Client: The target is gamma-carboxymuconolactone decarboxylase: MRMLEEFFPEFTQKLDEIDQLYAEKRMIDEKTYQFICFALSIKARSKPCVLKHFKGALEAGATVKELSYIFALVMREAAGADDCWTHDVIGDWKEILKGNIFCSCEK

The starting minibinder is: GPEKEAAFDAEFEVLLDLQEEFFDYNDAAREARAGASGEDLEALRAEVRATQAGMFDDMMDTFDRLDEIVNS

The predicted pose of the binder on its target:
């Protein structure tokens, strides 16, 4: 972004205006917003954004336990999105809590 | 303070490295399963499940340590 800011500041200004609009017209509370951004950053594999939104969520009142839940959900979806048999590993977290295994994959 | 922030940063980097390893492993496992069939595929599925479970546990362990650092 530094190069665009120096050589194409009009583009950087438009990006700032979009960010400001989202802040002004926020439809969800800040904590929920940070959770969504945290999850998206993990899936995008953007290390700086994962850290940014982890800290942003803490500042918005989240606990580390809540963030671990979000992280675990993303990892479960990442492991199971293309491969039904990973449900035996990740889906067992529900069995640890409740004791049942459900295969949702097409056989 | 500076010691707490350094401990947080170090532990968070461990988490990010483990996250990368998990995604890279999933990609490799997908490719390996595509090349296997029959009992070889069955054995590979069991191996992948065990490995993913261990990686997941390692990542959750970093959250426990981060929780301690944040609340120290």
């Amino acid at each position: 972004m530094r190069m665009l800011e120096e050589f194409f500041p009009e583009f950087t200004q438009k990006l700032d205006e979009i960010d400001q609009l989202y802040a002004e017209k926020r439809m969800i509370d800040e904590k929920t917003y940070q959770f969504i951004c945290f999850a998206l950053s993990i899936k995008a594999r953007s290390k700086p954004c994962v850290l940014k939104h982890f800290k942003g969520a803490l500042e918005a009142g989240a606990t580390v336990k809540e963030l671990s839940y979000i992280f675990a959900l993303v990892m479960r979806e990442a492991a199971g999105a293309d491969d039904c048999w990973t449900h035996d590993v990740i889906g067992d977290w529900k069995e640890i809590l409740k004791g049942n295994i459900f295969c949702s994959c097409e056989k | 303070g500076p010691e707490k922030e350094a401990a947080f940063d170090a532990e968070f980097e461990v988490l990010l490295d483990l996250q990368e390893e998990f995604f890279d492993y999933n990609d490799a496992a997908r490719e390996a399963r595509a090349g296997a069939s029959g009992e070889d595929l069955e054995a590979l599925r069991a191996e992948v499940r065990a490995t993913q479970a261990g990686m997941f546990d390692d990542m959750m362990d970093t959250f426990d340590r981060l929780d301690e650092i944040v609340n120290s």

Consultant: All structures and binding outcomes here are predicted from modelled interfaces, not measured.

Client: The first trial changes E to N at position 5 and L to F at position 15. Binder E5 has no steady contact, while L15 touches target F71. Is this a stronger or weaker candidate?

Consultant: Much weaker, by prediction, with no reliable pose. A bulkier ring may crowd F71, though the two mutations cannot be separated.

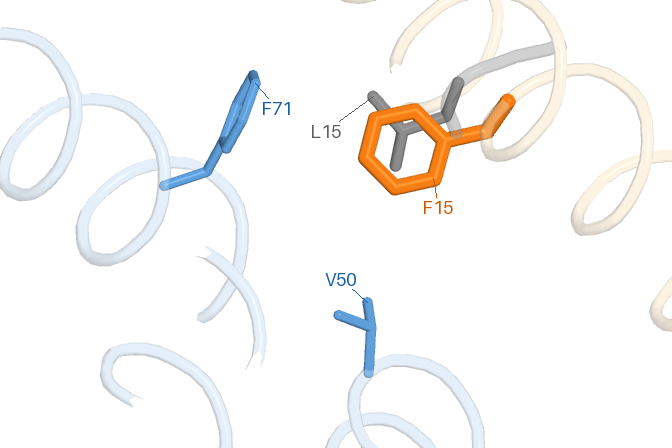
L to F at position 15 is shown near target V50 and F71, with the old side chain gray, the new orange and target residues blue. Dashes in these pictures mark polar contacts in a single prediction; a bond that most other predictions lack is treated as absent in the text.

Client: Report the expected outcome of L to M at position 16 and L to I at position 66. Binder L16 rests against target K47 and V50; L66 grazes target F54 and V64.

Consultant: Likely comparable to the baseline, which remains the starting design. Both replacements keep those contacts, suggesting that similar hydrophobic side chains are tolerated.

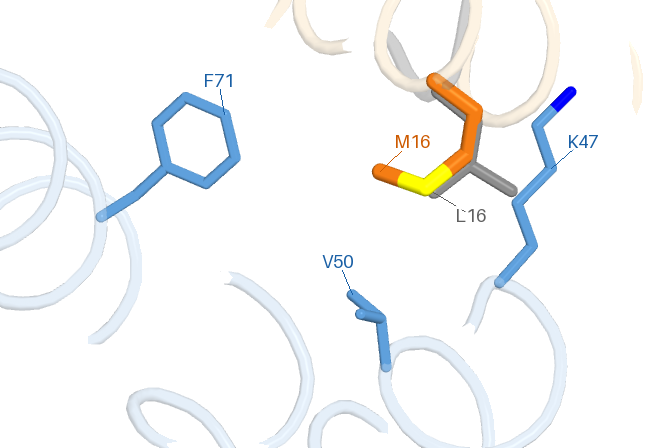
L to M at position 16 appears with target K47, V50 and F71.

Client: Is D to H at position 17, with L to M at position 66, a gain-of-binding variant? Binder D17 forms a salt bridge with target K47; L66 skims target F54 and V64.

Consultant: No, it is predicted to lose binding, and no dependable pose emerges. Removing the negative charge beside K47 is one plausible cause.

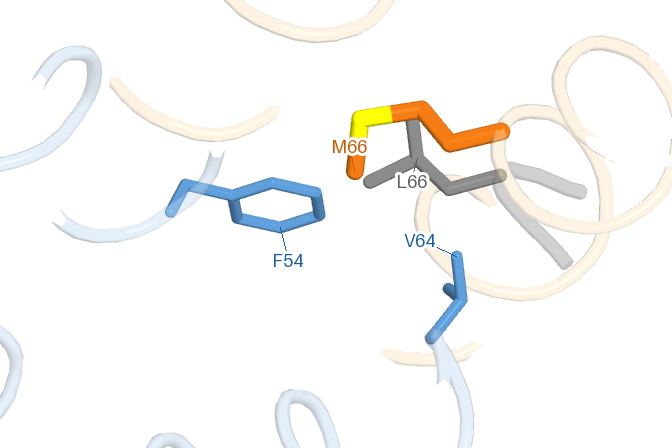
L to M at position 66 appears with target F54 and V64.

Client: Estimate the effect of L to M at position 44 and R to I at position 45. Neither binder residue, both in helix 2, steadily touches the target.

Consultant: It likely maintains binding. Neither replacement makes steady contact either, which probably explains the indifference.

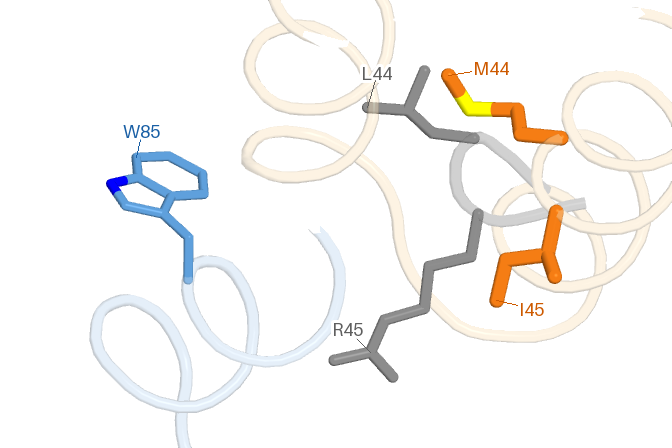
R to I at position 45 and L to M at position 44 appear with target W85.

Client: Does F to Q at position 23, with R to Y at position 49, bind more tightly or loosely? Binder F23 contacts target I42, R45, M75 and A78; R49 touches target W85 and pairs with D88.

Consultant: More loosely, the prediction says. Q23 hydrogen-bonds to target R45 and the I42 backbone but gives up M75 and A78, while Y49 has no steady partner. The polar bonds apparently cannot repay the lost packing and salt bridge.

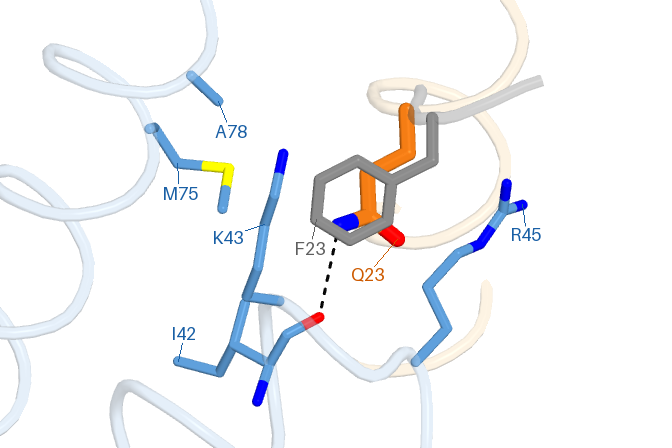
F to Q at position 23 appears with target I42, K43, R45, M75 and A78.

Client: Which describes F to D at position 8 with R to V at position 45, stronger or weaker? Binder F8 lies against target L51, F54 and K55; binder R45 has no steady contact.

Consultant: A far weaker predicted binder, without a credible pose. Putting a charge on a largely hydrophobic patch is the likelier culprit, since position 45 tolerates isoleucine.

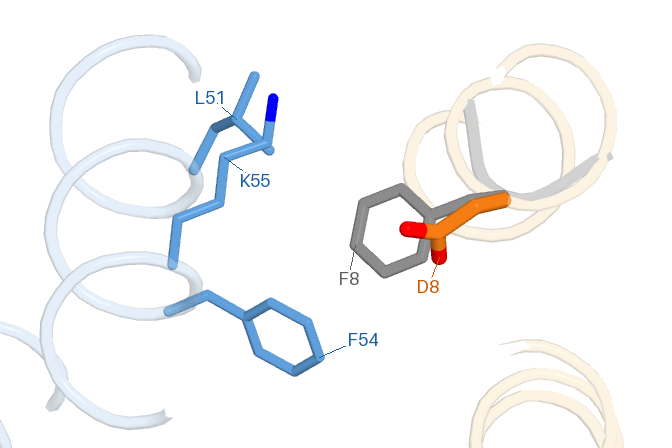
F to D at position 8 appears with target L51, F54 and K55.

Client: Would L to E at position 41 and M to Q at position 59 make a stronger or weaker candidate? Binder L41 lacks steady contact; M59, in helix 2, touches target F71 and M75.

Consultant: Stronger, by prediction, so both mutations enter the baseline. Q59 keeps only F71, and E41 stays off the interface. Binder E20, F56 and F63 gain target K47 charge pairing, F71 packing and F38 packing, respectively, but other contacts disappear, leaving no clear explanation.

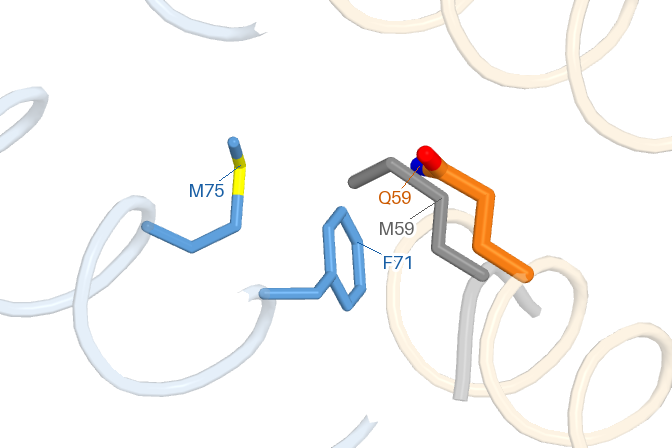
M to Q at position 59 appears with target F71 and M75.

Client: Report the expected outcome of D to S at position 17 and F to V at position 23. Binder D17 pairs with target K47; F23 now touches target I42, R45 and M75.

Consultant: Likely impaired relative to the baseline. S17 loses the salt bridge, and V23 reaches only target R45. Either loss could matter, consistent with earlier trials at both positions.

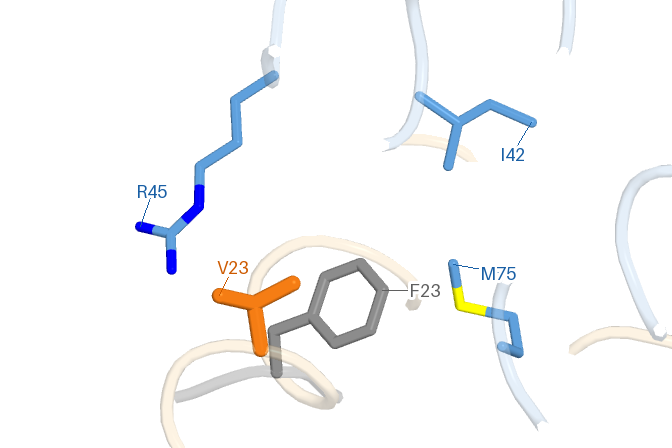
F to V at position 23 appears with target I42, R45 and M75.

Client: Is Q to M at position 19, with E to D at position 20, a gain-of-binding variant? In binder helix 1, Q19 touches target I42, and E20 forms a salt bridge with target K47.

Consultant: Yes, it gains predicted binding and becomes the baseline. The pose shifts, and M19 meets target I42, R45 and F71. D20 pairs with both target R45 and K47, adding a backbone hydrogen bond with R45. Methionine probably suits the hydrophobic surface, while the shorter acid may fit the two positive charges better; neither is tested alone.

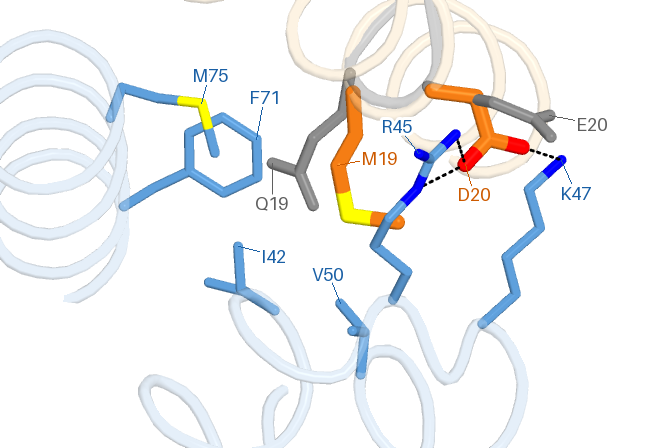
Q to M at position 19 and E to D at position 20 appear with target I42, R45, K47 and F71, the old binder overlaid on the new pose.

Client: Estimate the effect of R to W at position 33 and Q to R at position 59. Binder R33 touches target W85; Q59 touches target F71 and M75.

Consultant: It likely impairs binding. W33 moves to target D83 and T86, while R59 keeps the same partners. The pose shifts, and binder D20 loses its backbone hydrogen bond. That rearrangement, or charge beside hydrophobic residues, may be responsible.

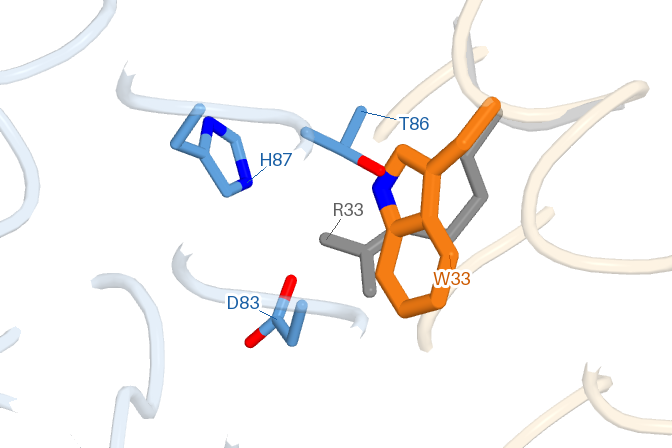
R to W at position 33 appears with target D83, T86 and H87, the old binder overlaid on the new pose.

Client: Does F to W at position 8, with F to H at position 63, bind more tightly or loosely? Binder F8 contacts target L51, F54 and K55; F63 contacts target F54, L67, S68 and F71.

Consultant: Far more loosely, as modelled. W8 retains its partners, whereas H63 keeps only S68 and F71, hydrogen-bonding to S68. Polar histidine may suit this mostly hydrophobic site poorly, though tryptophan's bulk could contribute.

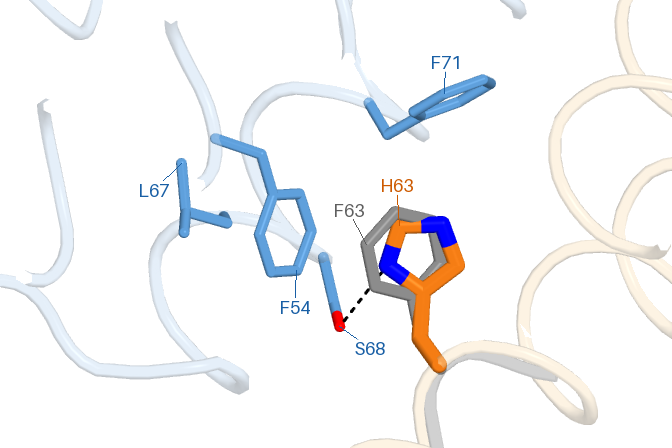
F to H at position 63 appears with target F54, L67, S68 and F71, the old binder overlaid on the new pose.

Client: Which describes L to D at position 16 with R to V at position 45, stronger or weaker? Binder L16 touches target K47 and V50; binder R45 has no steady partner.

Consultant: A much weaker predicted binder. D16 keeps K47 but loses V50, and V45 merely brushes target W85. Since methionine is tolerated, position 16 seems to need hydrophobic packing, despite the nearby lysine.

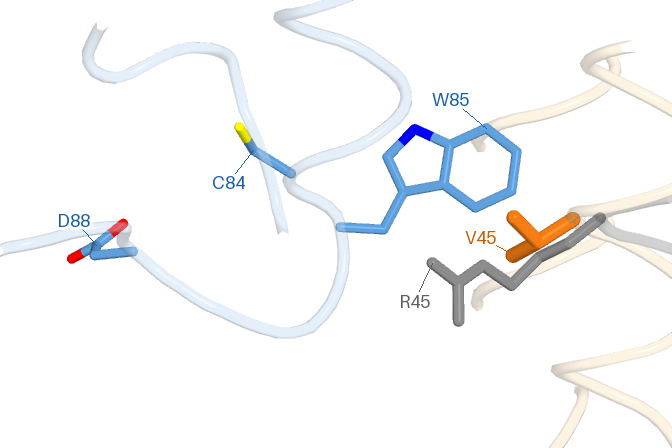
R to V at position 45 appears with target C84, W85 and D88.

Client: Would R to W at position 33 and F to V at position 63 make a stronger or weaker candidate? Binder R33 meets target W85; F63 meets target F54, L67, S68 and F71.

Consultant: Far weaker, the prediction suggests. W33 touches target D83 instead, and V63 retains only S68. Valine is probably too short to reach F71, although W33 also features in an earlier loss.

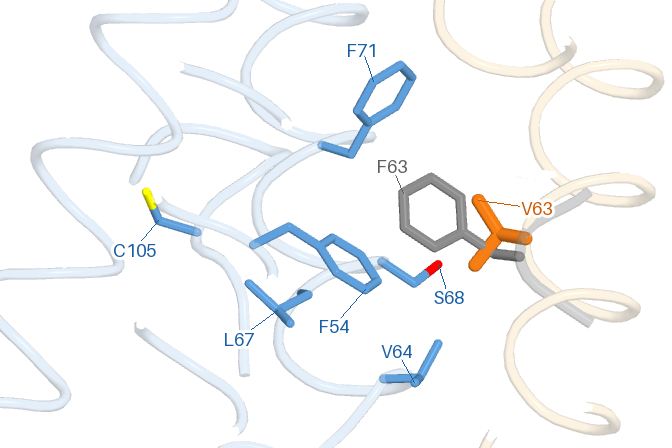
F to V at position 63 appears with target F54, L67, S68 and F71.

Client: Report the expected outcome of R to L at position 33 and A to F at position 53. Binder R33 rests on target W85; A53 grazes target I96.

Consultant: Likely comparable, so the baseline stands. L33 has no steady contact, but F53 picks up W85, possibly compensating.

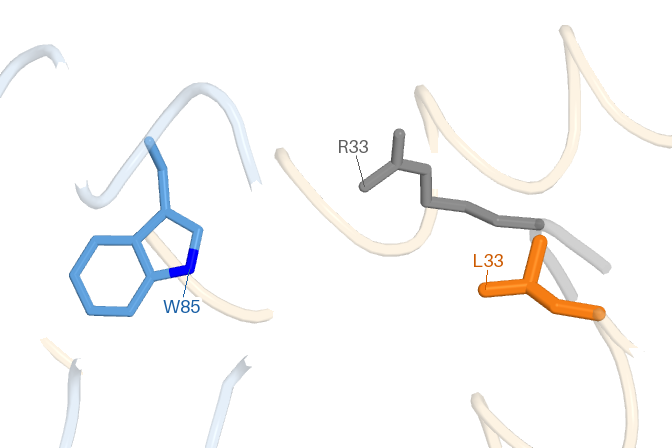
R to L at position 33 appears with target W85.

Client: Is F to Y at position 22, with F to L at position 63, a gain-of-binding variant? Binder F22 touches target M75; F63 touches target F54, L67, S68 and F71.

Consultant: No, the predicted effect is neutral, and neither mutation is kept. In a shifted pose, Y22 adds a hydrogen bond to the M75 backbone, and L63 retains S68 and F71. Leucine may suffice because it is nonpolar and still reaches F71, or Y22 may offset a loss.

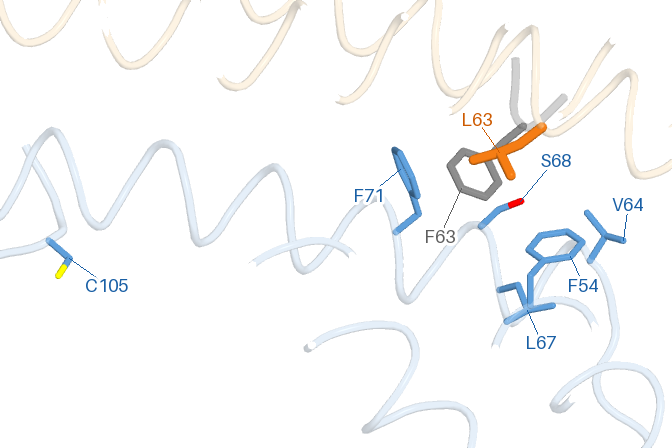
F to L at position 63 appears with target F54, L67, S68 and F71.

Client: Estimate the effect of F to V at position 12 and D to Q at position 67. Binder F12 covers target V50, L51 and F54; D67 touches target V64.

Consultant: It likely impairs binding. Q67 keeps V64, but V12 loses V50, suggesting that valine cannot span the patch.

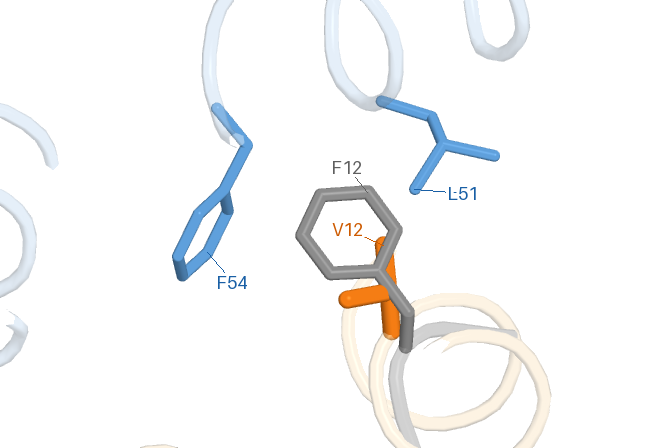
F to V at position 12 appears with target L51 and F54, the old binder overlaid on the new pose.

Client: Does F to L at both positions 12 and 22 bind more tightly or loosely? Binder F12 contacts target V50, L51 and F54; F22 contacts target M75.

Consultant: Much more loosely, by prediction. The pose shifts, L12 misses V50 as valine does, and L22 hardly reaches M75. Aromatic reach seems useful, though each mutation's share is unknown.

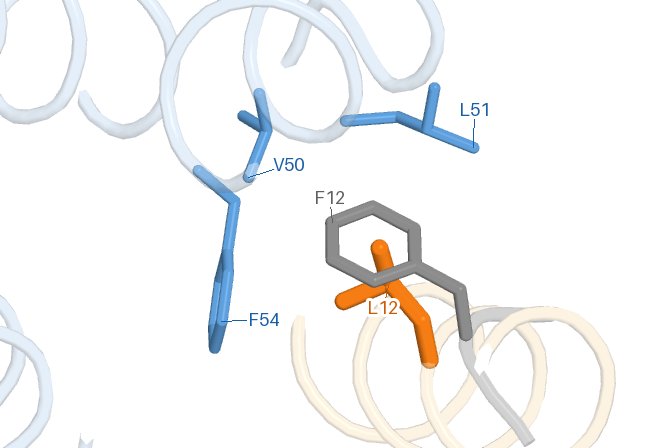
F to L at position 12 appears with target V50, L51 and F54.

Client: Which design is best overall?

Consultant: The one with Q to M at position 19, E to D at position 20, L to E at position 41 and M to Q at position 59. It is predicted to bind far better than the start, with a confidently modelled interface: GPEKEAAFDAEFEVLLDLMDEFFDYNDAAREARAGASGEDEEALRAEVRATQAGMFDDQMDTFDRLDEIVNS

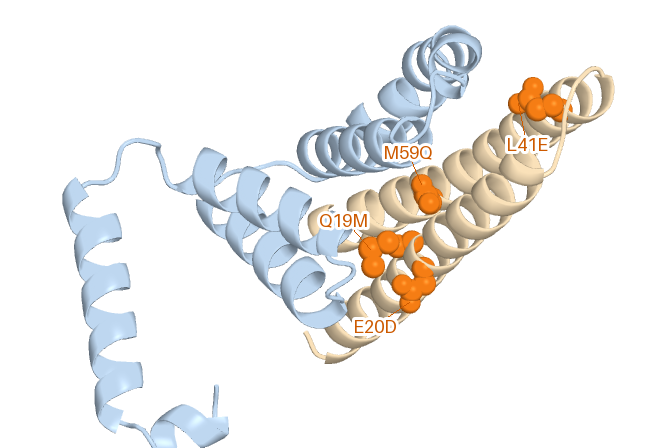
The final complex shows the target pale blue, the binder pale orange and the mutated side chains as orange spheres.

Client: What does this target want from a binder?

Consultant: The predictions favor broad hydrophobic coverage: binder F8 and F12 on target L51 and F54, leucine or methionine at 16 against target V50, aromatic rings at 22 and 23 on target M75, and phenylalanine, or perhaps leucine, at 63 against target F71. They also favor binder M19 and Q59 beside F71, and acidic D17 and D20 facing the target's positive R45 and K47 region. Binder positions 44 and 45 appear to matter little.

Because mutations come in pairs, individual preferences remain inferences. The predictions argue against charge at 8 or 16, shrinking 12 or 23, removing the acid at 17, tryptophan at 33, and small or polar side chains at 63.